# A minibinder on the helical face of HycA

The binder covered one face of a helix in the formate hydrogenlyase regulator HycA from Cronobacter dublinensis, along with a neighbouring loop and strand. This surface mixed small hydrophobic side chains with polar and charged ones. Nothing here was measured in an experiment: all structures and effects on binding were predicted by computation.

Target sequence: MILSELSQKAEFIADRHRCLQAHWHTYCNTLVQAITLSRQKLHHSLGCEPQNGLCFFLFEHFAIRVEQAEGFNCRTINYLIARRDGRDETLLATAQLDTQGRLDGAVDIRDREKVLAHYLDHIGAVYDGLYDAVQHDAPLRISDILAARDASSH

Starting binder, 69 residues: NNVLEEFTDEELIIYAKYVANQAKQAIKEGSPFAKEYIELLIQILRELIERKDYEKAKEVKEMILEVIQ

Predicted starting complex, target first:
Amino acid sequence: MILSELSQKAEFIADRHRCLQAHWHTYCNTLVQAITLSRQKLHHSLGCEPQNGLCFFLFEHFAIRVEQAEGFNCRTINYLIARRDGRDETLLATAQLDTQGRLDGAVDIRDREKVLAHYLDHIGAVYDGLYDAVQHDAPLRISDILAARDASSH
Amino acid sequence: NNVLEEFTDEELIIYAKYVANQAKQAIKEGSPFAKEYIELLIQILRELIERKDYEKAKEVKEMILEVIQ
Repeated sequence: MILSELSQKAEFIADRHRCLQAHWHTYCNTLVQAITLSRQKLHHSLGCEPQNGLCFFLFEHFAIRVEQAEGFNCRTINYLIARRDGRDETLLATAQLDTQGRLDGAVDIRDREKVLAHYLDHIGAVYDGLYDAVQHDAPLRISDILAARDASSH
Repeated sequence: NNVLEEFTDEELIIYAKYVANQAKQAIKEGSPFAKEYIELLIQILRELIERKDYEKAKEVKEMILEVIQ
């Protein structure tokens, strides 16, 4: 193997890594814009501390996290629910961010309205669980949110 | 560009805080994305100046200075 052959491979790997990170930053920026505009309707408030991804607080008691899954060249986005202090963190859903800047092969990460709709689909079980608990005067458990989660994703 | 026009002055500050944090993280990591976040902060600053909200514009200017020092 000669240096020029290895260099061509290294450049391809570096370019693909940079493109993935550019798409991730674009997605996060698009979603933060959408949530900033919709925050009062959603009862979301923006967190500003995570080293990886996004954090939104909900009703002063919960945090929704959106993060890039660990692993080199990993295209998975994780949606998590936790208590506001970070305890009981649990995976709600995942999505795939493809090499062409689409979520799950369909949603352009630059389309703010569709990115918001996709996000709401992935975290909607939180609201379903909260609504049901409040309607029945019951405390909310993470298991109630998980039970409400859409099982049609595979 | 046109998304900044949709924000209230308070929302511009919320968004600027997020963008400033991303710029700081990108600088710490040596990431090429730092420049893009700094440019976005400058766009937010310009928008607040155009609206004549000089108190909030000063707040964003201070964020920019913290990022680049």

In the starting model, the binder's N-terminal loop set V3 against target Q33, F7 against Q33 and L37, and E6 in a salt bridge with R112. Binder helix 1 placed E11 at target T36 and R39, I14 at R39 and L46, Y15 at V32 and Q33, and Y18 at V32 and L54. From binder helix 2, F33 and Y37 met the target around H25.

Each design added binder edits to the incumbent, the best design up to that point, and was compared with it.

## The N-terminal loop and the helices beyond it

Design 1 combined E6R and F7E, and predicted affinity fell sharply. No reliable bound arrangement emerged. An arginine in place of binder E6 would face the like charge of target R112, while a glutamate in place of F7 would bring charge to the hydrophobic L37. Either could have been responsible.

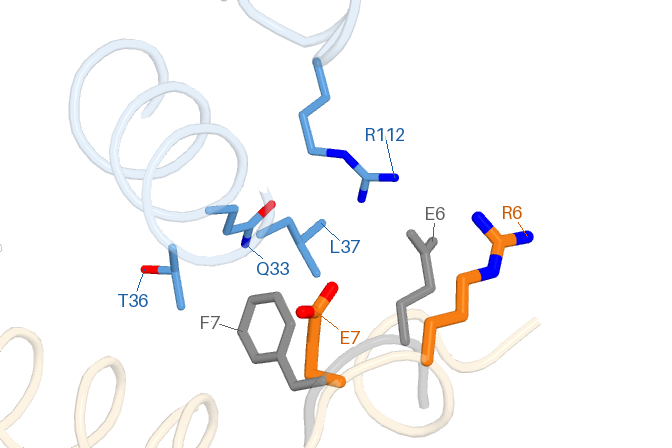
E6R and F7E laid onto the earlier pose near target Q33, T36, L37 and R112, with old side chains gray, new ones orange and target residues blue. The close-ups each come from a single predicted structure, whose polar contacts are dashed; only those that persist from model to model count as bonds in the text.

Design 2, with I14Y and Y37E, was predicted to diminish binding. In helix 1, the tyrosine kept isoleucine's contacts with target R39 and L46, added T36 and S45, and hydrogen-bonded to the L46 backbone. In helix 2, the glutamate still hydrogen-bonded to target H25 but no longer packed against it. Losing that ring may have outweighed the new contacts, although the edits were not separated.

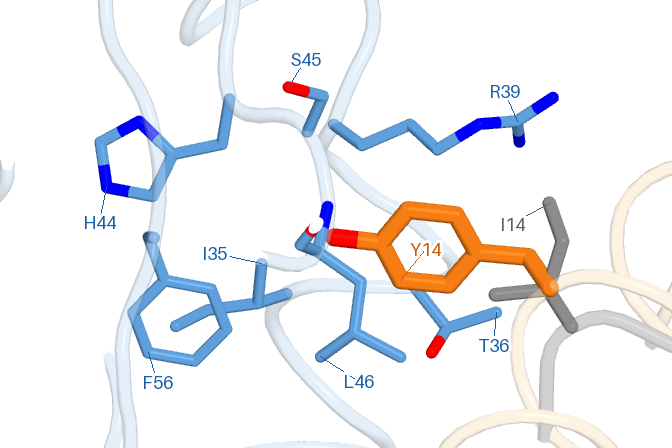
I14Y beside target T36, R39, S45 and L46.

Design 3 carried F7Y and Y37F, and the modelled interaction became much weaker. Binder Y7 retained the packing on target Q33 and L37, reached T36 and hydrogen-bonded to the Q33 backbone. Binder F37 still lay against target H25 but had no hydroxyl to bond with it. That missing bond was the more obvious suspect.

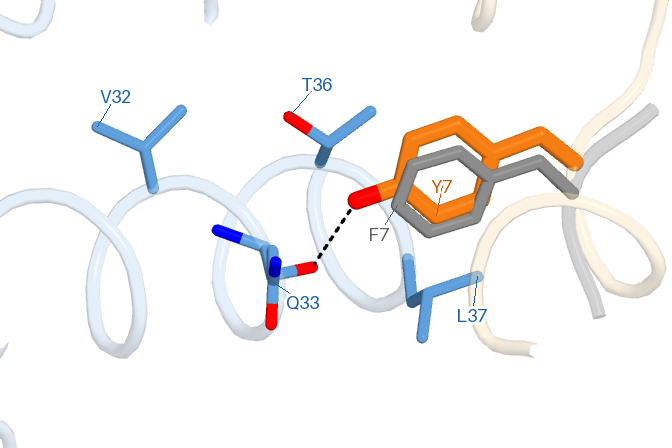
F7Y among target V32, Q33, T36 and L37.

## The middle of the interface and its flanks

With Y18W and N21S, both in helix 1, design 4 had higher predicted affinity. Tyrosine had rested on target V32 and L54, and the larger tryptophan also covered C28, N29 and L46, apparently filling this largely hydrophobic patch more completely. Asparagine had only grazed target C48, whereas serine packed against it and hydrogen-bonded to its backbone. Neither edit could be credited alone, and both were carried forward in the new incumbent.

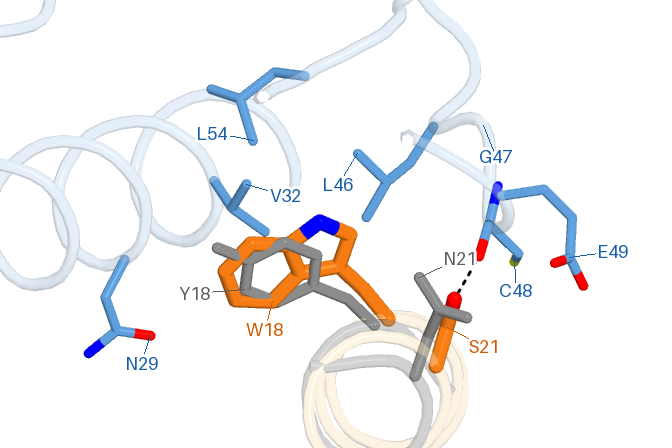
Y18W and N21S near target N29, V32, L46, C48 and L54.

Design 5 paired F7L with L40Y and was predicted to destabilize the complex. The incumbent's F7 spanned target Q33, T36 and L37, but leucine reached only the latter two. In helix 2, Y40 packed against target N29, which leucine had scarcely met. Binder V3 also gained target R112, while I14 lost T36. The smaller side chain at position 7 may have cost more than the added contacts returned.

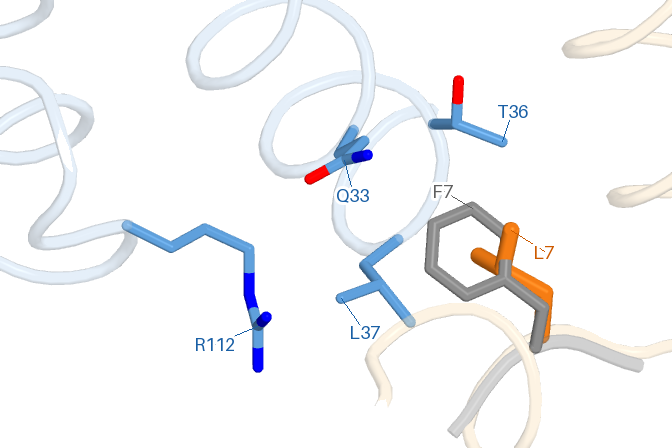
F7L near target Q33, T36, L37 and R112.

Y15P and L40F, in design 6, lowered predicted affinity severely. The complex could not be modelled with confidence. Binder Y15 had packed against target V32 and Q33 and hydrogen-bonded to N29 and Q33. Proline could not reproduce those interactions and, lacking a backbone NH, would tend to disrupt helix 1. This seemed a likelier cause than changing the peripheral L40.

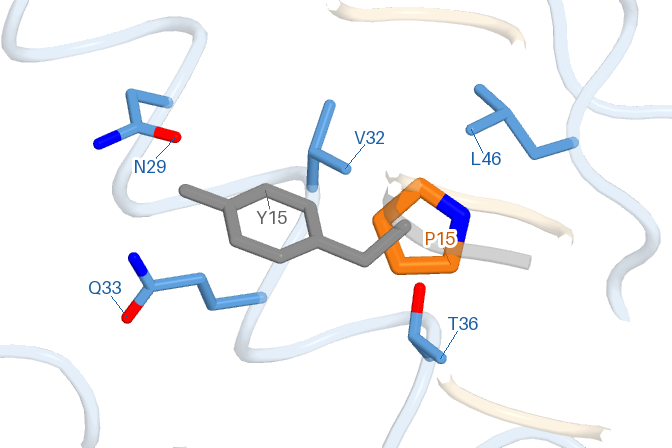
Y15P with target N29, V32, Q33, T36 and L46.

Design 7 joined F7L to Y37H, and predicted affinity was far lower. Binder L7 now held only target L37, and Y15 lost its hydrogen bond to target N29. Histidine both packed against and bonded to target H25, as tyrosine had, so the contacts at position 37 did not explain the size of the loss.

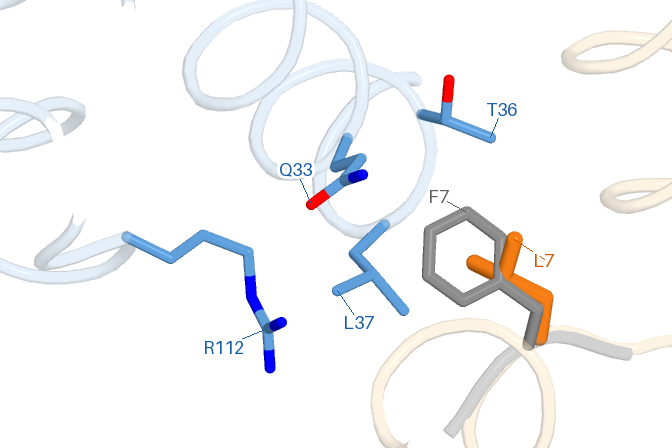
F7L beside target Q33, T36 and L37, with R112 also drawn.

Design 8, carrying F7Y and E29D, left predicted affinity about level. Binder Y7 packed against target T36 and L37 and exchanged packing on Q33 for a bond to its backbone. Position 29 in helix 1 had no lasting target contact with either acid. Binder V3 and E11 gained packing on target R112 and R39 respectively, while I14 lost T36. The incumbent stayed, but the apparent tolerance of Y7 pointed toward Y37F as the problem in design 3.

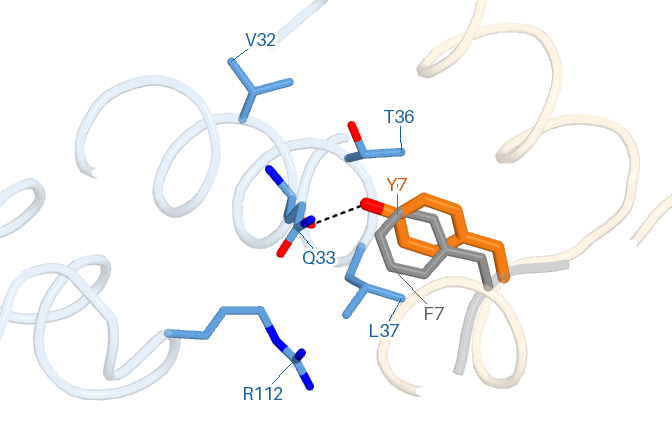
F7Y near target V32, Q33, T36, L37 and R112.

In design 9, V3I and L40R made little difference to the modelled interaction. Isoleucine in the binder's loop packed against target Q33 and R112, which valine had only brushed, and R40 merely skimmed target N29 and Q33. Extra contact at this edge of the interface seemed to be worth little, and neither edit was kept.

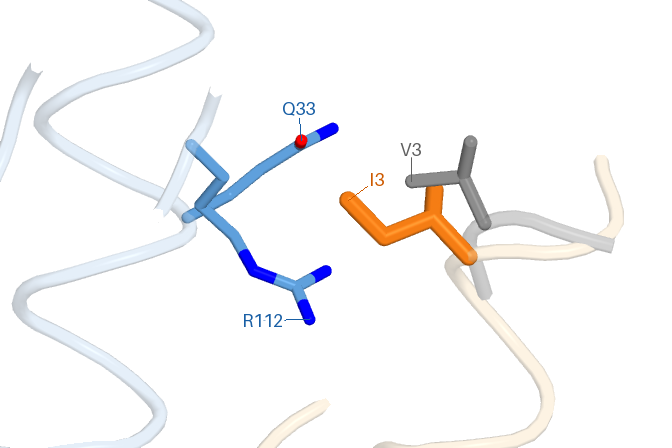
V3I next to target Q33 and R112.

## Outlying positions and the length of helix 1

Design 10 introduced L45R and K61R, with essentially no predicted effect on binding. These positions, in binder helices 2 and 3, made no persistent contact with the target before or after, which probably explained the indifference.

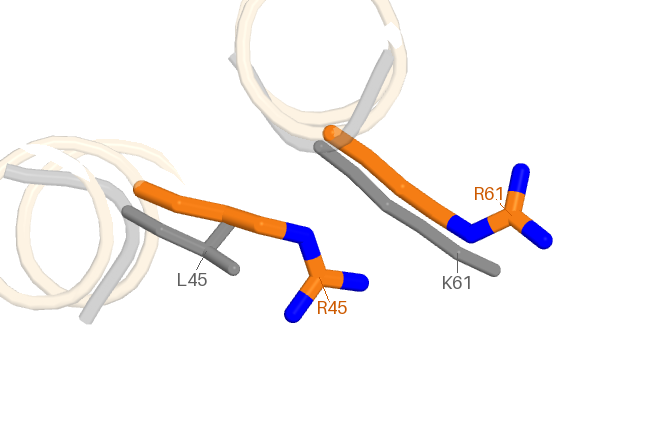
L45R and K61R, with no target residue close enough to be drawn.

For design 11, E11T and I14S, the modelled interaction weakened greatly. Binder T11 packed against target T36 and R39 but could not replace glutamate's salt bridge to R39. Binder I14 had covered target T36, R39 and L46, whereas the small, polar serine only grazed L46 and C48. The binder also shifted on the target, perhaps because it had lost charge pairing and hydrophobic bulk on adjacent turns of helix 1.

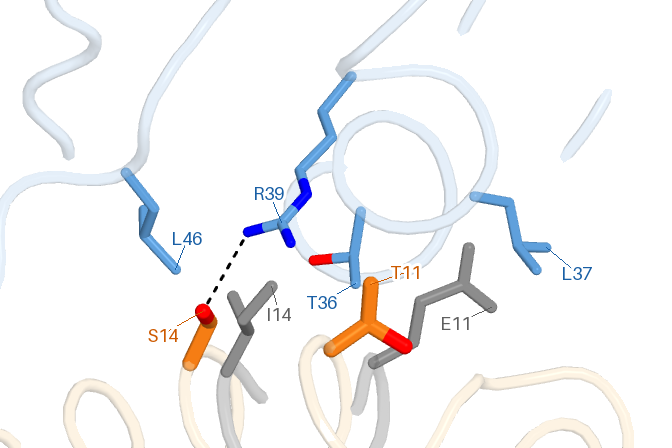
E11T and I14S facing target T36, L37, R39 and L46.

K17R and E39D in design 12 left the predicted stability of the complex roughly unchanged. Both edits preserved charge. Binder position 17 in helix 1 remained at the fringe of target C48, and position 39 in helix 2 still had no stable target contact. Binder F7 lost its packing on target T36 without evident cost.

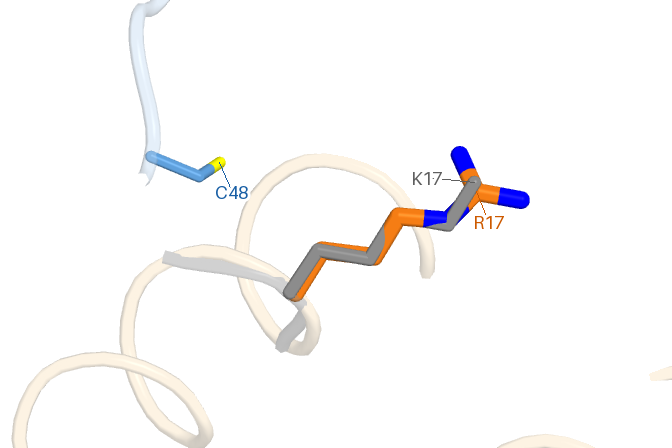
K17R near target C48.

Design 13, with F7S and S21N, was predicted to diminish binding substantially. Serine at binder position 7 gave up target Q33 and T36 and hardly reached L37, although V3 picked up that residue. Restoring binder N21 removed the packing and backbone bond at target C48, leaving a faint contact with E49. Binder I14 also lost target T36. With contacts stripped from two separate places, the loss could not be assigned to one edit.

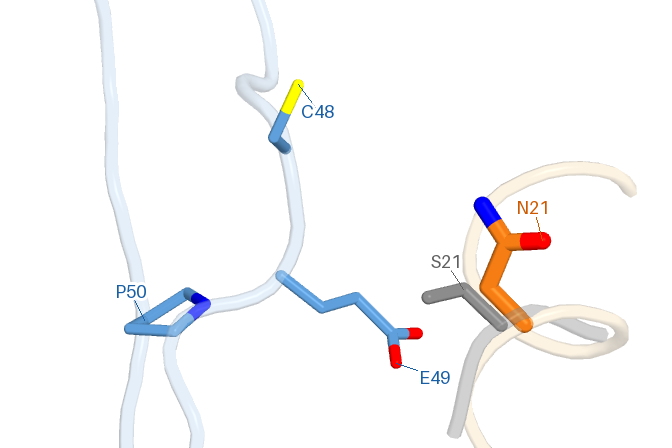
S21N beside target C48, E49 and P50.

## The aromatic contacts and the target's loop

Design 14 combined F7I and Y37H and was predicted to destabilize the complex severely. It yielded no dependable pose in which to compare contacts. As in design 7, an aliphatic residue had replaced binder F7 and histidine had replaced Y37. The repeated outcome suggested that this pairing was poorly tolerated, without showing how the cost was divided.

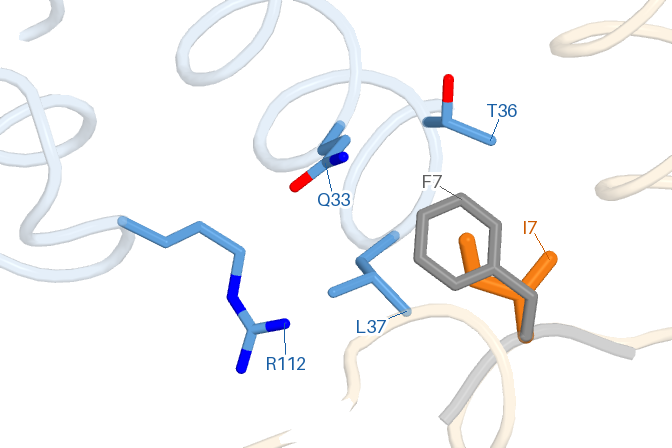
F7I with target Q33, T36, L37 and R112.

Predicted affinity fell in design 15, which carried F7L and F33Y. Binder L7 again lost target Q33, and again V3 gained R112 while I14 lost T36. In helix 2, Y33 kept target A22 and H25 but traded packing on Q21 for a hydrogen bond to T26. Every design containing F7L had fared worse, which implicated the leucine and left the effect of F33Y uncertain.

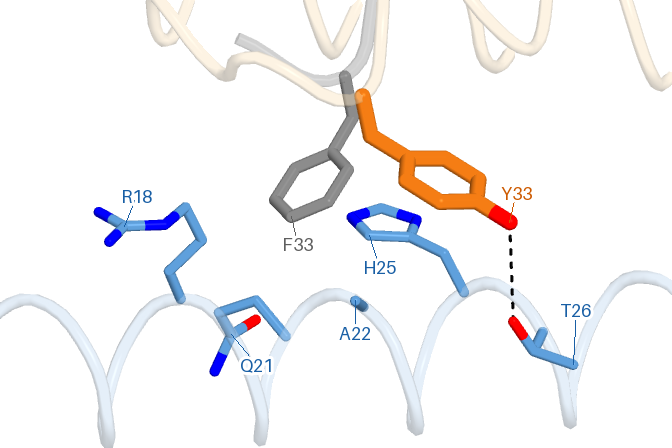
F33Y among target R18, Q21, A22, H25 and T26.

Design 16 made the edits E11D and Q25Y, and predicted affinity rose. The shorter aspartate preserved both the packing on target T36 and the salt bridge to R39. Farther along helix 1, Q25 had made no lasting contact, but tyrosine lay against target P50, Q51 and N52, and binder Q22 gained a hydrogen bond to the Q51 backbone. Binder I14 lost target T36, and S21 lost its bond to C48. Aromatic rings often pack well against proline, so the new loop contact was a plausible source of the gain, though it was not tested alone. Both edits passed into the new incumbent.

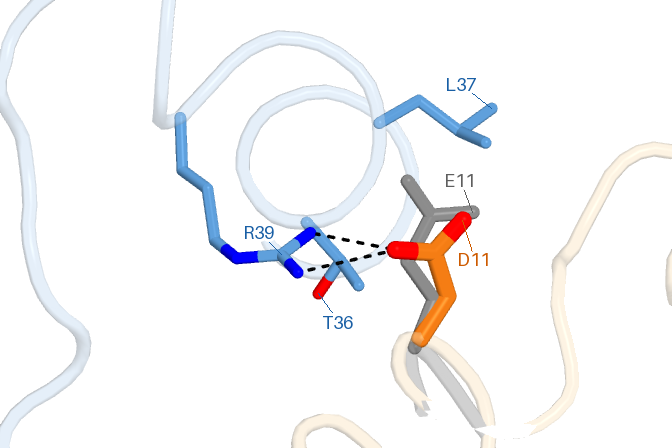
E11D near target T36, L37 and R39.

With Y15G and Q22S, design 17 had much lower predicted affinity. Glycine removed binder Y15's packing and hydrogen bonds, leaving a slight touch on target N29. Binder S22 gave up the bond to target Q51, instead bonding to H25 and N29 and packing on H25. The binder moved, with I14 losing target R39 and W18 losing N29 and L46. Together with design 6, this suggested that Y15 helped seat the whole helix.

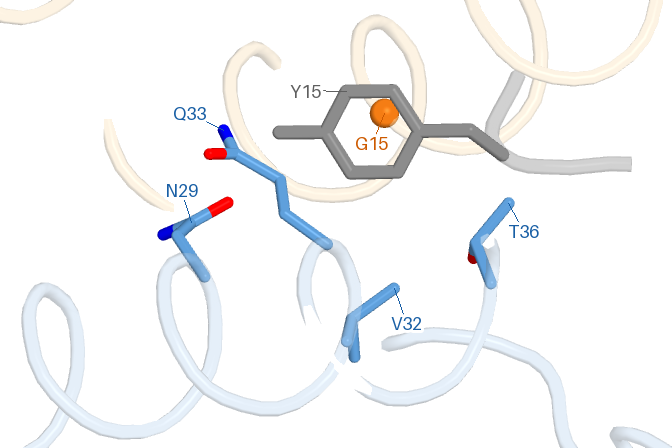
Y15G opposite target N29, V32, Q33 and T36.

Design 18, E59R with E62D, was predicted neither to boost nor to diminish binding appreciably. Both positions lay in binder helix 3 and formed no sustained target contact, so even a charge reversal apparently mattered little.

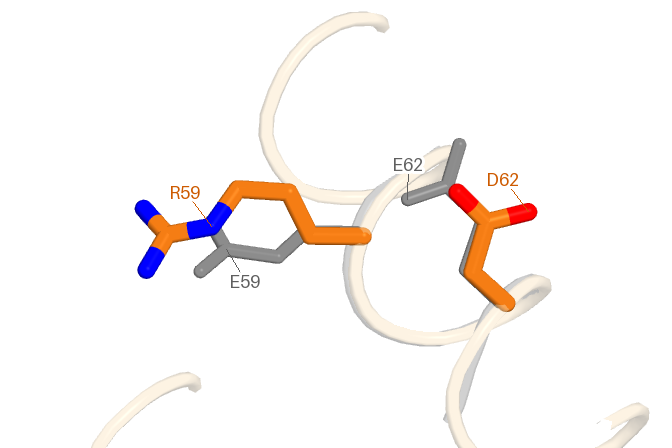
E59R and E62D, with no target residue near enough to show.

## What the target's surface favors

The best design overall was design 16, which carried E11D, Y18W, N21S and Q25Y. Its interface was modelled with confidence, and its predicted affinity was far higher than that of the starting binder.

Final binder sequence: NNVLEEFTDEDLIIYAKWVASQAKYAIKEGSPFAKEYIELLIQILRELIERKDYEKAKEVKEMILEVIQ

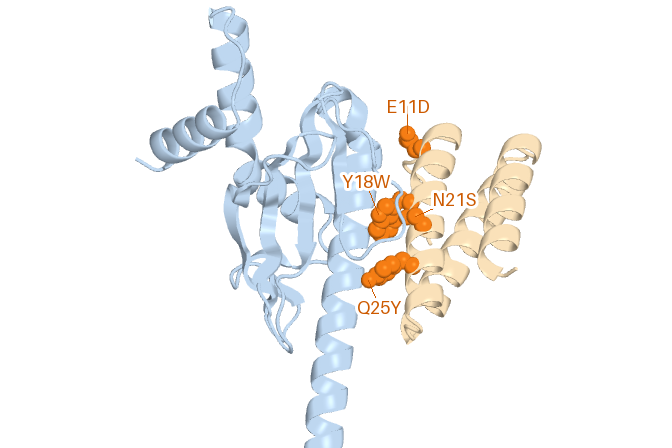
The final complex, with the target pale blue, the binder pale orange and side chains that differ from the start shown as orange spheres.

The predictions favored a run of aromatic binder side chains: phenylalanine or possibly tyrosine at 7 over target T36 and L37, tyrosine at 15 against N29, V32 and Q33, tryptophan at 18 over V32, L46 and L54, and tyrosine at 25 on the P50 to N52 loop. Binder F33 and Y37 covered target H25, and no design that replaced either did as well. Around these rings, the preferred design had acids at binder positions 6 and 11 facing target R112 and R39, a hydrophobic residue at 14, a small serine at 21 beside target C48, and Q22 bonded to the target's loop backbone.

The predictions argued against small, aliphatic or charged residues at binder position 7, proline or glycine at 15, and giving up either salt bridge. Edits in helix 3 and other positions away from the target offered no predicted gain. Because all edits came in pairs, these single-position preferences remained inferences.